# Antibody Fv variants against HNS binding protein

A phenylalanine is the only aromatic residue at this site on HNS binding protein, a largely helical surface that mixes aliphatic and charged side chains. All structures and binding changes described here were computed, and none was observed experimentally.

Target: MAITKRFKVSFEMTVKVDSETEVMIQERILDLARSVRDGESVSAQDKELLVQALTHGADGVVAFAVKQGIRNEIREMGSEHHGEGIKFSPATIREVK

Starting Fv: VH: QVQLQQPGTDLVKPGASVKLSCKASGYFAILALIHWVKQRPGQGLEWIGNIYLSSGKLNQNEKFKNKATLTVDKSSSTAYMHLSSLTSEDSAVYYCAILGRRYNYWGQGTTLTVSS VL: DIVMTQSQKFMSTSVGDRVSVTCKASQNVGNRVAWYQQKPGQSPKALIYSASNRHSGVPDRFTGSGSGTDFTLTISDVQSEDLTEYFCEQSYSLPLTFGGGTKLEIK

Structure prediction before any mutation:
Amino acid sequence: MAITKRFKVSFEMTVKVDSETEVMIQERILDLARSVRDGESVSAQDKELLVQALTHGADGVVAFAVKQGIRNEIREMGSEHHGEGIKFSPATIREVK
Amino acid sequence: QVQLQQPGTDLVKPGASVKLSCKASGYFAILALIHWVKQRPGQGLEWIGNIYLSSGKLNQNEKFKNKATLTVDKSSSTAYMHLSSLTSEDSAVYYCAILGRRYNYWGQGTTLTVSS
Amino acid sequence: DIVMTQSQKFMSTSVGDRVSVTCKASQNVGNRVAWYQQKPGQSPKALIYSASNRHSGVPDRFTGSGSGTDFTLTISDVQSEDLTEYFCEQSYSLPLTFGGGTKLEIK
Repeated sequence: MAITKRFKVSFEMTVKVDSETEVMIQERILDLARSVRDGESVSAQDKELLVQALTHGADGVVAFAVKQGIRNEIREMGSEHHGEGIKFSPATIREVK
Repeated sequence: QVQLQQPGTDLVKPGASVKLSCKASGYFAILALIHWVKQRPGQGLEWIGNIYLSSGKLNQNEKFKNKATLTVDKSSSTAYMHLSSLTSEDSAVYYCAILGRRYNYWGQGTTLTVSS
Repeated sequence: DIVMTQSQKFMSTSVGDRVSVTCKASQNVGNRVAWYQQKPGQSPKALIYSASNRHSGVPDRFTGSGSGTDFTLTISDVQSEDLTEYFCEQSYSLPLTFGGGTKLEIK
């Protein structure tokens, strides 16, 4: 008889942004803003990134990047363990204030 | 920090094609503009092009227009470079890199050998 | 394309010396020049950005200077680990272009 169990996993994490990453964030935001101003096509993901930057500044970009990073890490764990009968749902992530 | 991972070597026959990969890791990898650079043995560096991981927006050196095709897989944070119609002149180390004003990260490079 | 010329392919020096590696751009590139160090079998390591600014962690003995078309990387008090290859690069316009390299060798 096969046994199937489901678990809900929760944890908190802290992210600190170094000065080099701050410069990278600023450069990316400026490039996205230029692309929109010049009428260039931007992806839905890039539109959301720009919305976060315009609404919340650098804090919004950091939150966006961390959420994407965690989702990517969870997806990779799912791929590494696919043959073991382990599956992950899409991650639910919120900022703790 | 962003880290760039490349396979170490690839050996291919003339006339074939190859797809080189560059996996970016780190929470901020989605922001990266990935540059591709060629280095033949005993020679300088040649810029092939660049591509944003988040959008696939790219710039490419006209010299490589018919040789190299740059793509991304957003879900795996991986940039790809497809090299076609390989000749011995394509034997080189191929680097991916993030080339910023105050930040600079390089993959370890993939050594491509085209041998008959 | 902007050509970056390093006229000296090889330079002989000794530990403790002061040496200057030069790079000439075929047109004005402002300060949009970087310098890289590359040891055999390794990826390039960035030393200087915007002609004269050291990247984080780069020793003070590395100094960049110049603007426009003529650029210099100066290494004071040369160490044994500095006896390797150096490239300049311009980022003023695409395509990005690199100098042909200068190898520092022991005298």

Antibody residues are marked HC (heavy chain) or LC (light chain), and unmarked residues are the target's. Numbering is sequential along each chain. Each variant was made from, and compared with, the baseline, meaning the best design up to that point.

## 1. HC G100F

HC Gly100, in CDR-H3, had no assignable contacts, because the starting Fv could not be placed reliably on the target. Phenylalanine here was predicted to weaken binding. The placement stayed uncertain, so contacts offered no explanation.

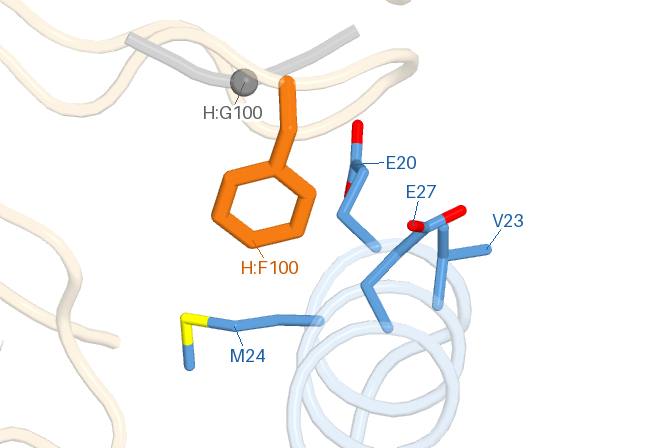
HC G100F near target Glu20, Val23, Met24 and Glu27, with the old side chain gray, the new one orange and target residues blue. These views use one predicted model apiece and draw its polar contacts as dashes; only those that persist from model to model count as bonds in the text.

## 2. HC Y103F/LC R32Y

These replacements removed a hydroxyl from CDR-H3 and a positive charge from CDR-L1, at positions with no known partners. Predicted binding was reduced. Again no dependable pose emerged, and the starting Fv remained the baseline.

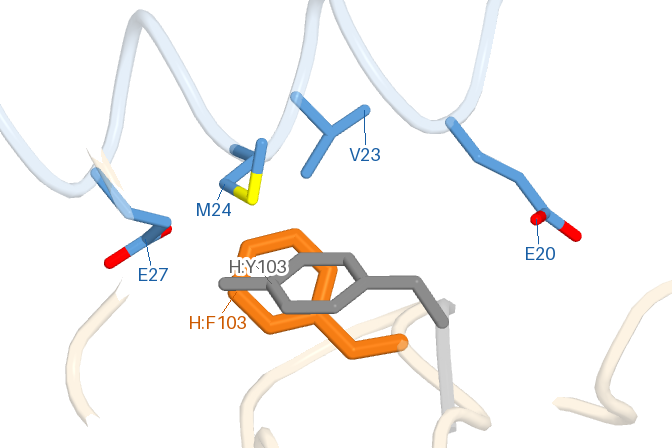
HC Y103F with target Glu20, Val23, Met24 and Glu27.

## 3. HC Y27F/Y103K

Two tyrosines without established contacts were replaced, in CDR-H1 and CDR-H3. The pair was predicted to be damaging and was dropped. With the binding mode still unresolved, the cause was unclear.

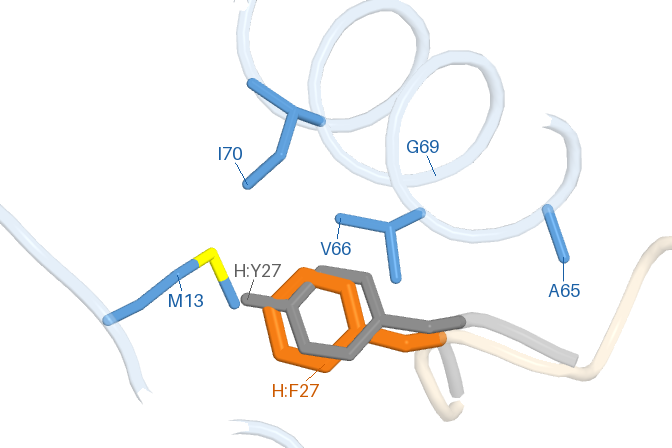
HC Y27F with target Met13, Ala65, Val66, Gly69 and Ile70.

## 4. HC Y27L/I30W

In CDR-H1, HC Tyr27 became smaller and HC Ile30 larger; neither had defined partners. The modelled interface improved greatly, and this variant became the baseline.

The Fv now had a well-defined pose. HC Leu27 lay against Val15, Gly69 and Ile70. HC Trp30 covered Gln45, Phe64, Ala65 and Gln68 and hydrogen-bonded to the Ala65 backbone. Leucine may fit the close approach that a helical glycine allows, while tryptophan offers both a broad face and an NH donor. Their separate contributions were not tested.

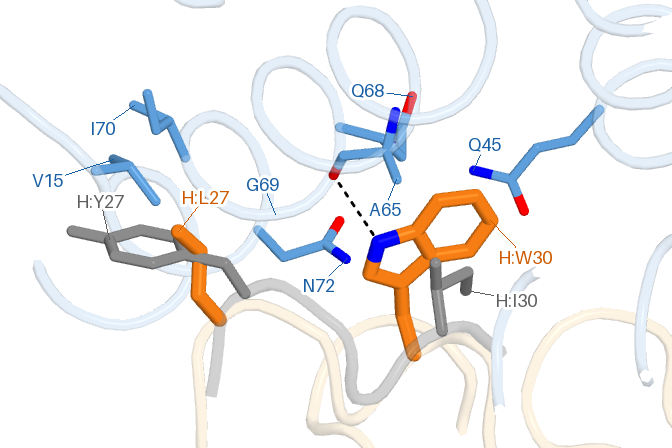
HC Y27L/I30W with target Val15, Gln45, Ala65, Gln68, Gly69, Ile70 and Asn72.

## 5. HC L31V

HC Leu31, in CDR-H1, rested against Ile25. With valine, predicted binding was essentially unchanged, so leucine stayed. The shorter side chain still reached Ile25 and also met Arg28, suggesting that either aliphatic residue could fill this space.

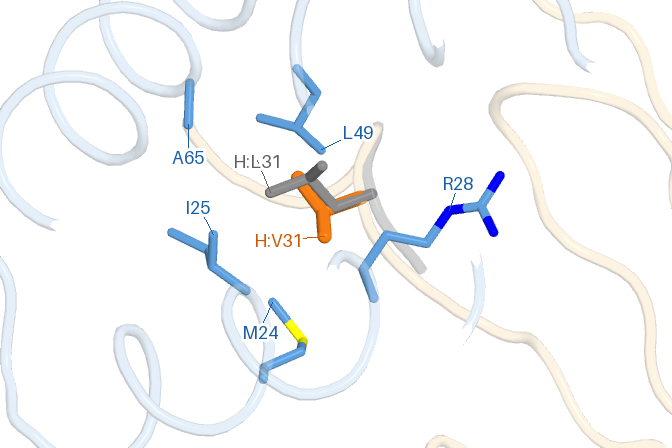
HC L31V with target Met24, Ile25, Arg28, Leu49 and Ala65.

## 6. HC L27Y/W30F

HC Leu27 contacted Val15, Gly69 and Ile70, while HC Trp30 spanned Gln45, Phe64, Ala65 and Gln68. The variant was predicted to bind far more weakly and was discarded.

It no longer settled into a reliable pose. Phenylalanine cannot make the indole's hydrogen bond to Ala65, and the restored tyrosine may be too bulky beside Gly69. Either or both could have been responsible.

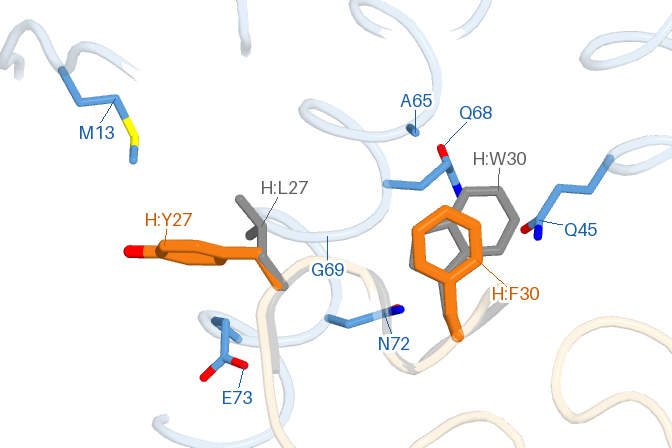
HC L27Y/W30F with target Met13, Gln45, Ala65, Gln68, Gly69, Asn72 and Glu73.

## 7. HC S54G/Y103L

HC Ser54, in CDR-H2, hydrogen-bonded to Arg28 and Asp46. HC Tyr103 lay against Val23, Met24 and Glu27, with a hydrogen bond to Glu27. The replacements were predicted to be tolerated, without enough benefit to change the baseline.

HC Gly54 made no lasting contact, HC Leu103 met Glu20 and Met24, and HC Leu31 gained Arg28. The lost hydrogen bonds were perhaps dispensable, or offset by the new packing.

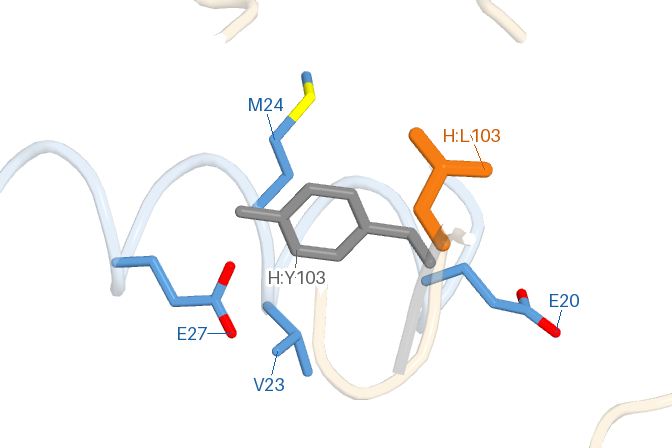
HC Y103L with target Glu20, Val23, Met24 and Glu27.

## 8. HC F28R/Y52F

HC Phe28, in CDR-H1, nestled among Val15, Val17, Thr21, Ile25, Ala65 and Val66. HC Tyr52, in CDR-H2, contacted Arg28 and Asp31 and hydrogen-bonded to the latter. The modelled interface deteriorated sharply, and the baseline stood.

The pose became uncertain. Burying arginine in a mostly nonpolar pocket was probably costly, although losing the tyrosine hydroxyl could also have contributed.

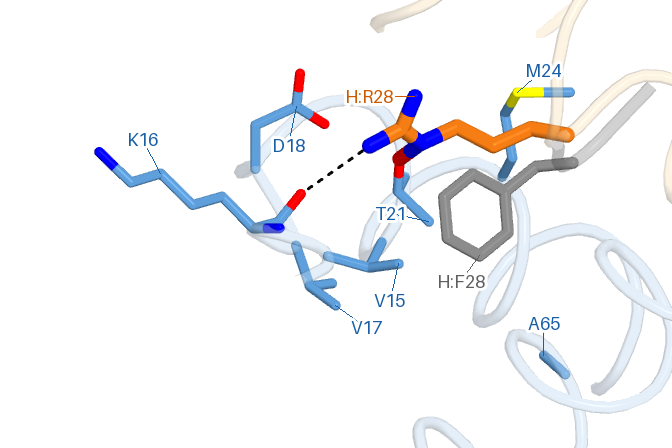
HC F28R with target Val15, Lys16, Val17, Asp18, Thr21, Met24 and Ala65.

## 9. HC K57F/LC H55Y

HC Lys57, in CDR-H2, formed a salt bridge with Glu40 but sat near the like charge of Arg34. LC His55, in CDR-L2, had no consistent target contact. Together the replacements were predicted to strengthen binding, and both were carried forward.

HC Phe57 lay against the loop residues Glu40 and Ser41, while LC Tyr55 remained off the interface. HC Ser55 gained Val42, HC Leu31 traded Ile25 for Met24, and HC Tyr52 lost its packing against Asp31. Relieved repulsion and added packing may have outweighed the salt bridge, but neither replacement was tested alone.

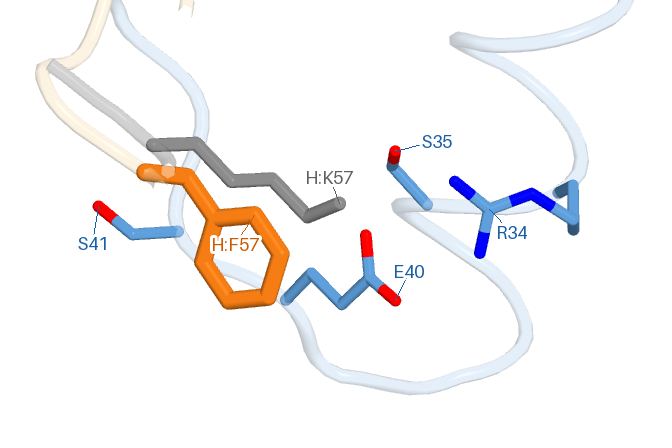
HC K57F with target Arg34, Ser35, Glu40 and Ser41.

## 10. LC R32Y

LC Arg32 made no persistent contact with the target. Tyrosine left predicted binding about the same and was not adopted. It also failed to engage the target, which probably explains the indifference.

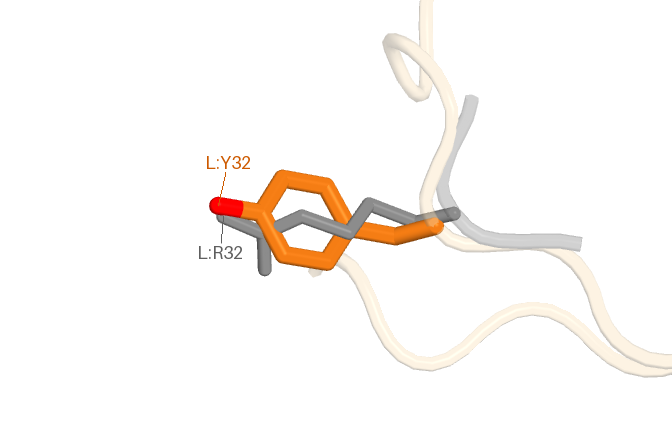
LC R32Y, with no target residue close enough to be drawn.

## 11. HC G100F

HC Gly100 only grazed Glu27 in this baseline. With phenylalanine, the Fv was predicted to bind much more tightly, and it became the new baseline.

The ring lay along one helix, across Met24, Glu27, Arg28 and Asp31. HC Leu31 gained a backbone hydrogen bond to Arg28, HC Tyr52 regained packing against Asp31, and HC Gln1 packed against Thr21. HC Tyr103 gave up Val23 and Glu27. The ring probably filled a gap over the methionine and the aliphatic stems of the charged residues. The same replacement was unfavorable in variant 1, so its benefit apparently depended on the intervening changes, perhaps because they had anchored the Fv.

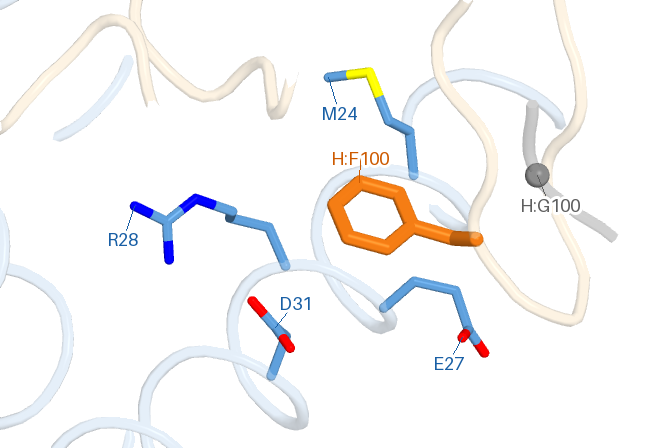
HC G100F with target Met24, Glu27, Arg28 and Asp31.

## 12. HC L33F/F100Y

HC Leu33 brushed Asp31, and HC Phe100 covered Met24, Glu27, Arg28 and Asp31. Predicted binding was greatly reduced, so neither replacement was kept.

HC Tyr100 lost Asp31, and HC Phe33 only skimmed Arg28. HC Tyr52 swapped Asp31 for hydrogen bonds to Arg28 and Asp46, while HC Leu31 lost its backbone bond to Arg28. Extra bulk at either position may have disturbed the fit around Asp31.

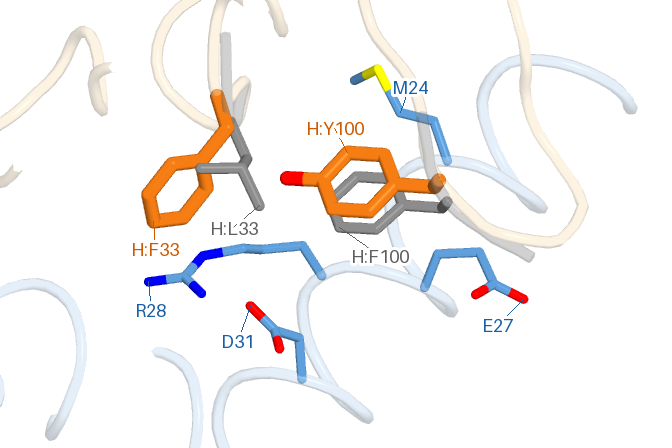
HC L33F/F100Y with target Met24, Glu27, Arg28 and Asp31.

## 13. HC I98G/F100L

In CDR-H3, HC Ile98 lightly touched Met24, and HC Phe100 stretched from Met24 to Asp31. Shrinking both was predicted to be highly damaging, and the baseline was retained.

HC Leu100 reached only Met24 and Glu27, and HC Gly98 held no contact. HC Phe28 exchanged Val17 for Met24, and HC Gln1 lost its Lys16 hydrogen bond and Thr21 packing. Leucine probably covered too little of the helix, though glycine may also have loosened the loop.

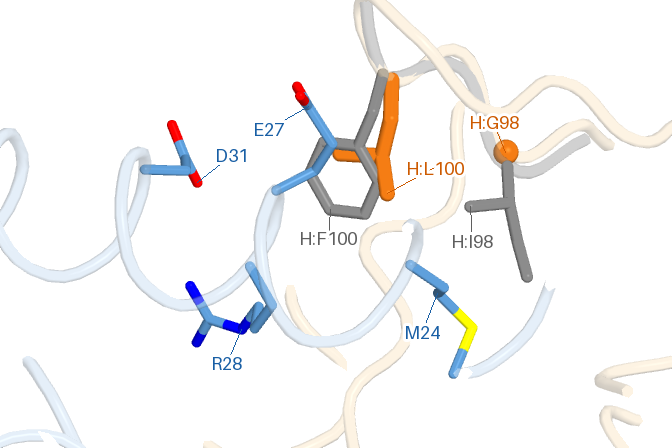
HC I98G/F100L with target Met24, Glu27, Arg28 and Asp31.

## 14. HC L31R/Y103F

HC Leu31 packed against Met24 and Arg28, with a backbone hydrogen bond to Arg28. HC Tyr103 contacted Glu20 and Met24. The modelled interface deteriorated severely, and the variant was set aside.

No reliable pose remained. A long cation beside Arg28, where leucine and valine had both fitted, was a plausible cause. HC Y103F also appeared in unfavorable variant 2, however, and could not be excluded.

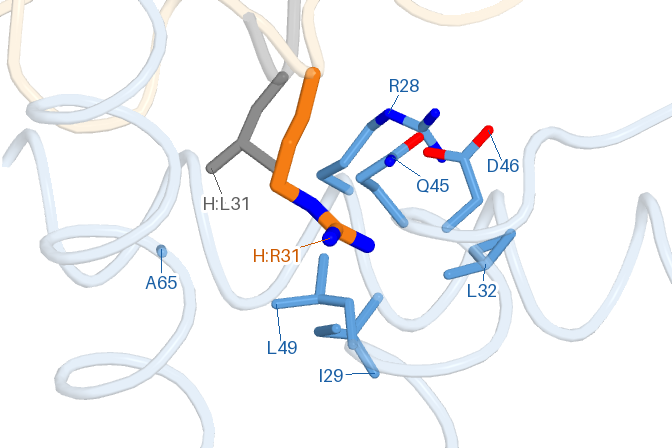
HC L31R, laid onto the baseline's pose, with target Arg28, Ile29, Leu32, Gln45, Asp46, Leu49 and Ala65.

## 15. HC S55D/LC S56I

HC Ser55, in CDR-H2, rested on Val42, and LC Ser56, in CDR-L2, had only marginal contact with Glu20. This variant was predicted to bind more weakly and was not kept.

HC Asp55 packed against Ser43 and hydrogen-bonded to its backbone, but came close to Asp46. LC Ile56 stayed peripheral, and HC Gln1 lost packing against Thr21. Repulsion between the aspartates may have outweighed the new bond.

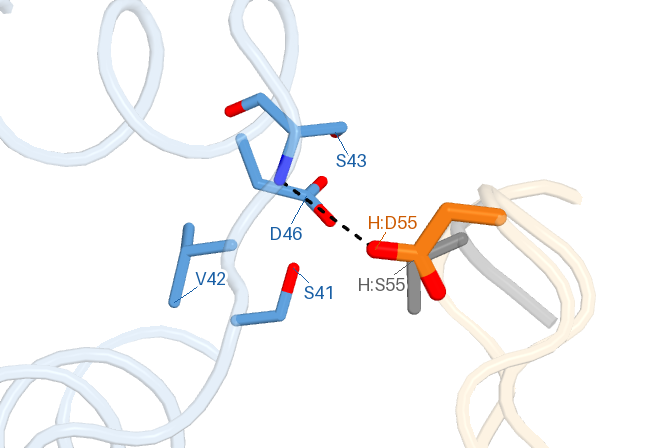
HC S55D with target Ser41, Val42, Ser43 and Asp46.

## The resulting design

Variant 11 was the best overall, with far better predicted binding than the starting Fv. It carried HC Y27L/I30W/K57F/G100F and LC H55Y.

Final Fv: VH: QVQLQQPGTDLVKPGASVKLSCKASGLFAWLALIHWVKQRPGQGLEWIGNIYLSSGFLNQNEKFKNKATLTVDKSSSTAYMHLSSLTSEDSAVYYCAILFRRYNYWGQGTTLTVSS VL: DIVMTQSQKFMSTSVGDRVSVTCKASQNVGNRVAWYQQKPGQSPKALIYSASNRYSGVPDRFTGSGSGTDFTLTISDVQSEDLTEYFCEQSYSLPLTFGGGTKLEIK

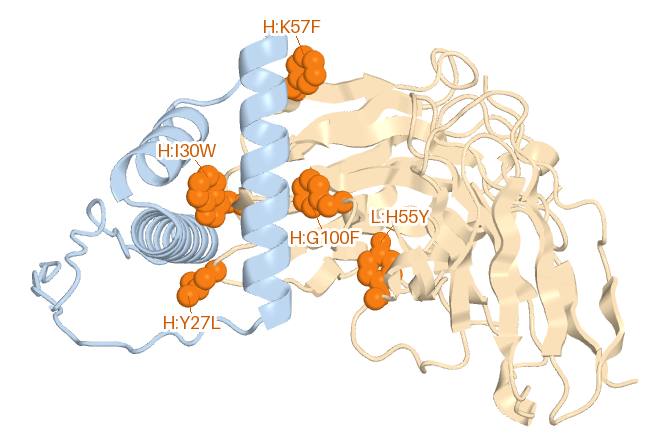
The final complex, with the target pale blue, the binder pale orange and side chains that differ from the start as orange spheres.

## What the target wants

The predictions favored a heavy-chain interface built on hydrophobic CDR-H1 residues: HC Leu27 beside Gly69, HC Phe28 in the pocket lined by Val17, Ile25 and Val66, and HC Trp30 against Phe64 and the Ala65 backbone. HC position 31 accepted leucine or valine.

With that loop in place, the clearest single predicted gain came from HC Phe100, spanning Met24 to Asp31. The favored design also had an uncharged ring at HC position 57 beside Glu40, HC Tyr52 hydrogen-bonded to Asp31 and Arg34, and a salt bridge from HC Arg102 to Glu27. The light chain made little contact.

The predictions disfavored variants with arginine at HC positions 28 or 31, aspartate at HC position 55 near Asp46, tyrosine or leucine in place of HC Phe100, or HC L27Y/W30F. Each involved paired replacements, so the individual penalties remained inferences.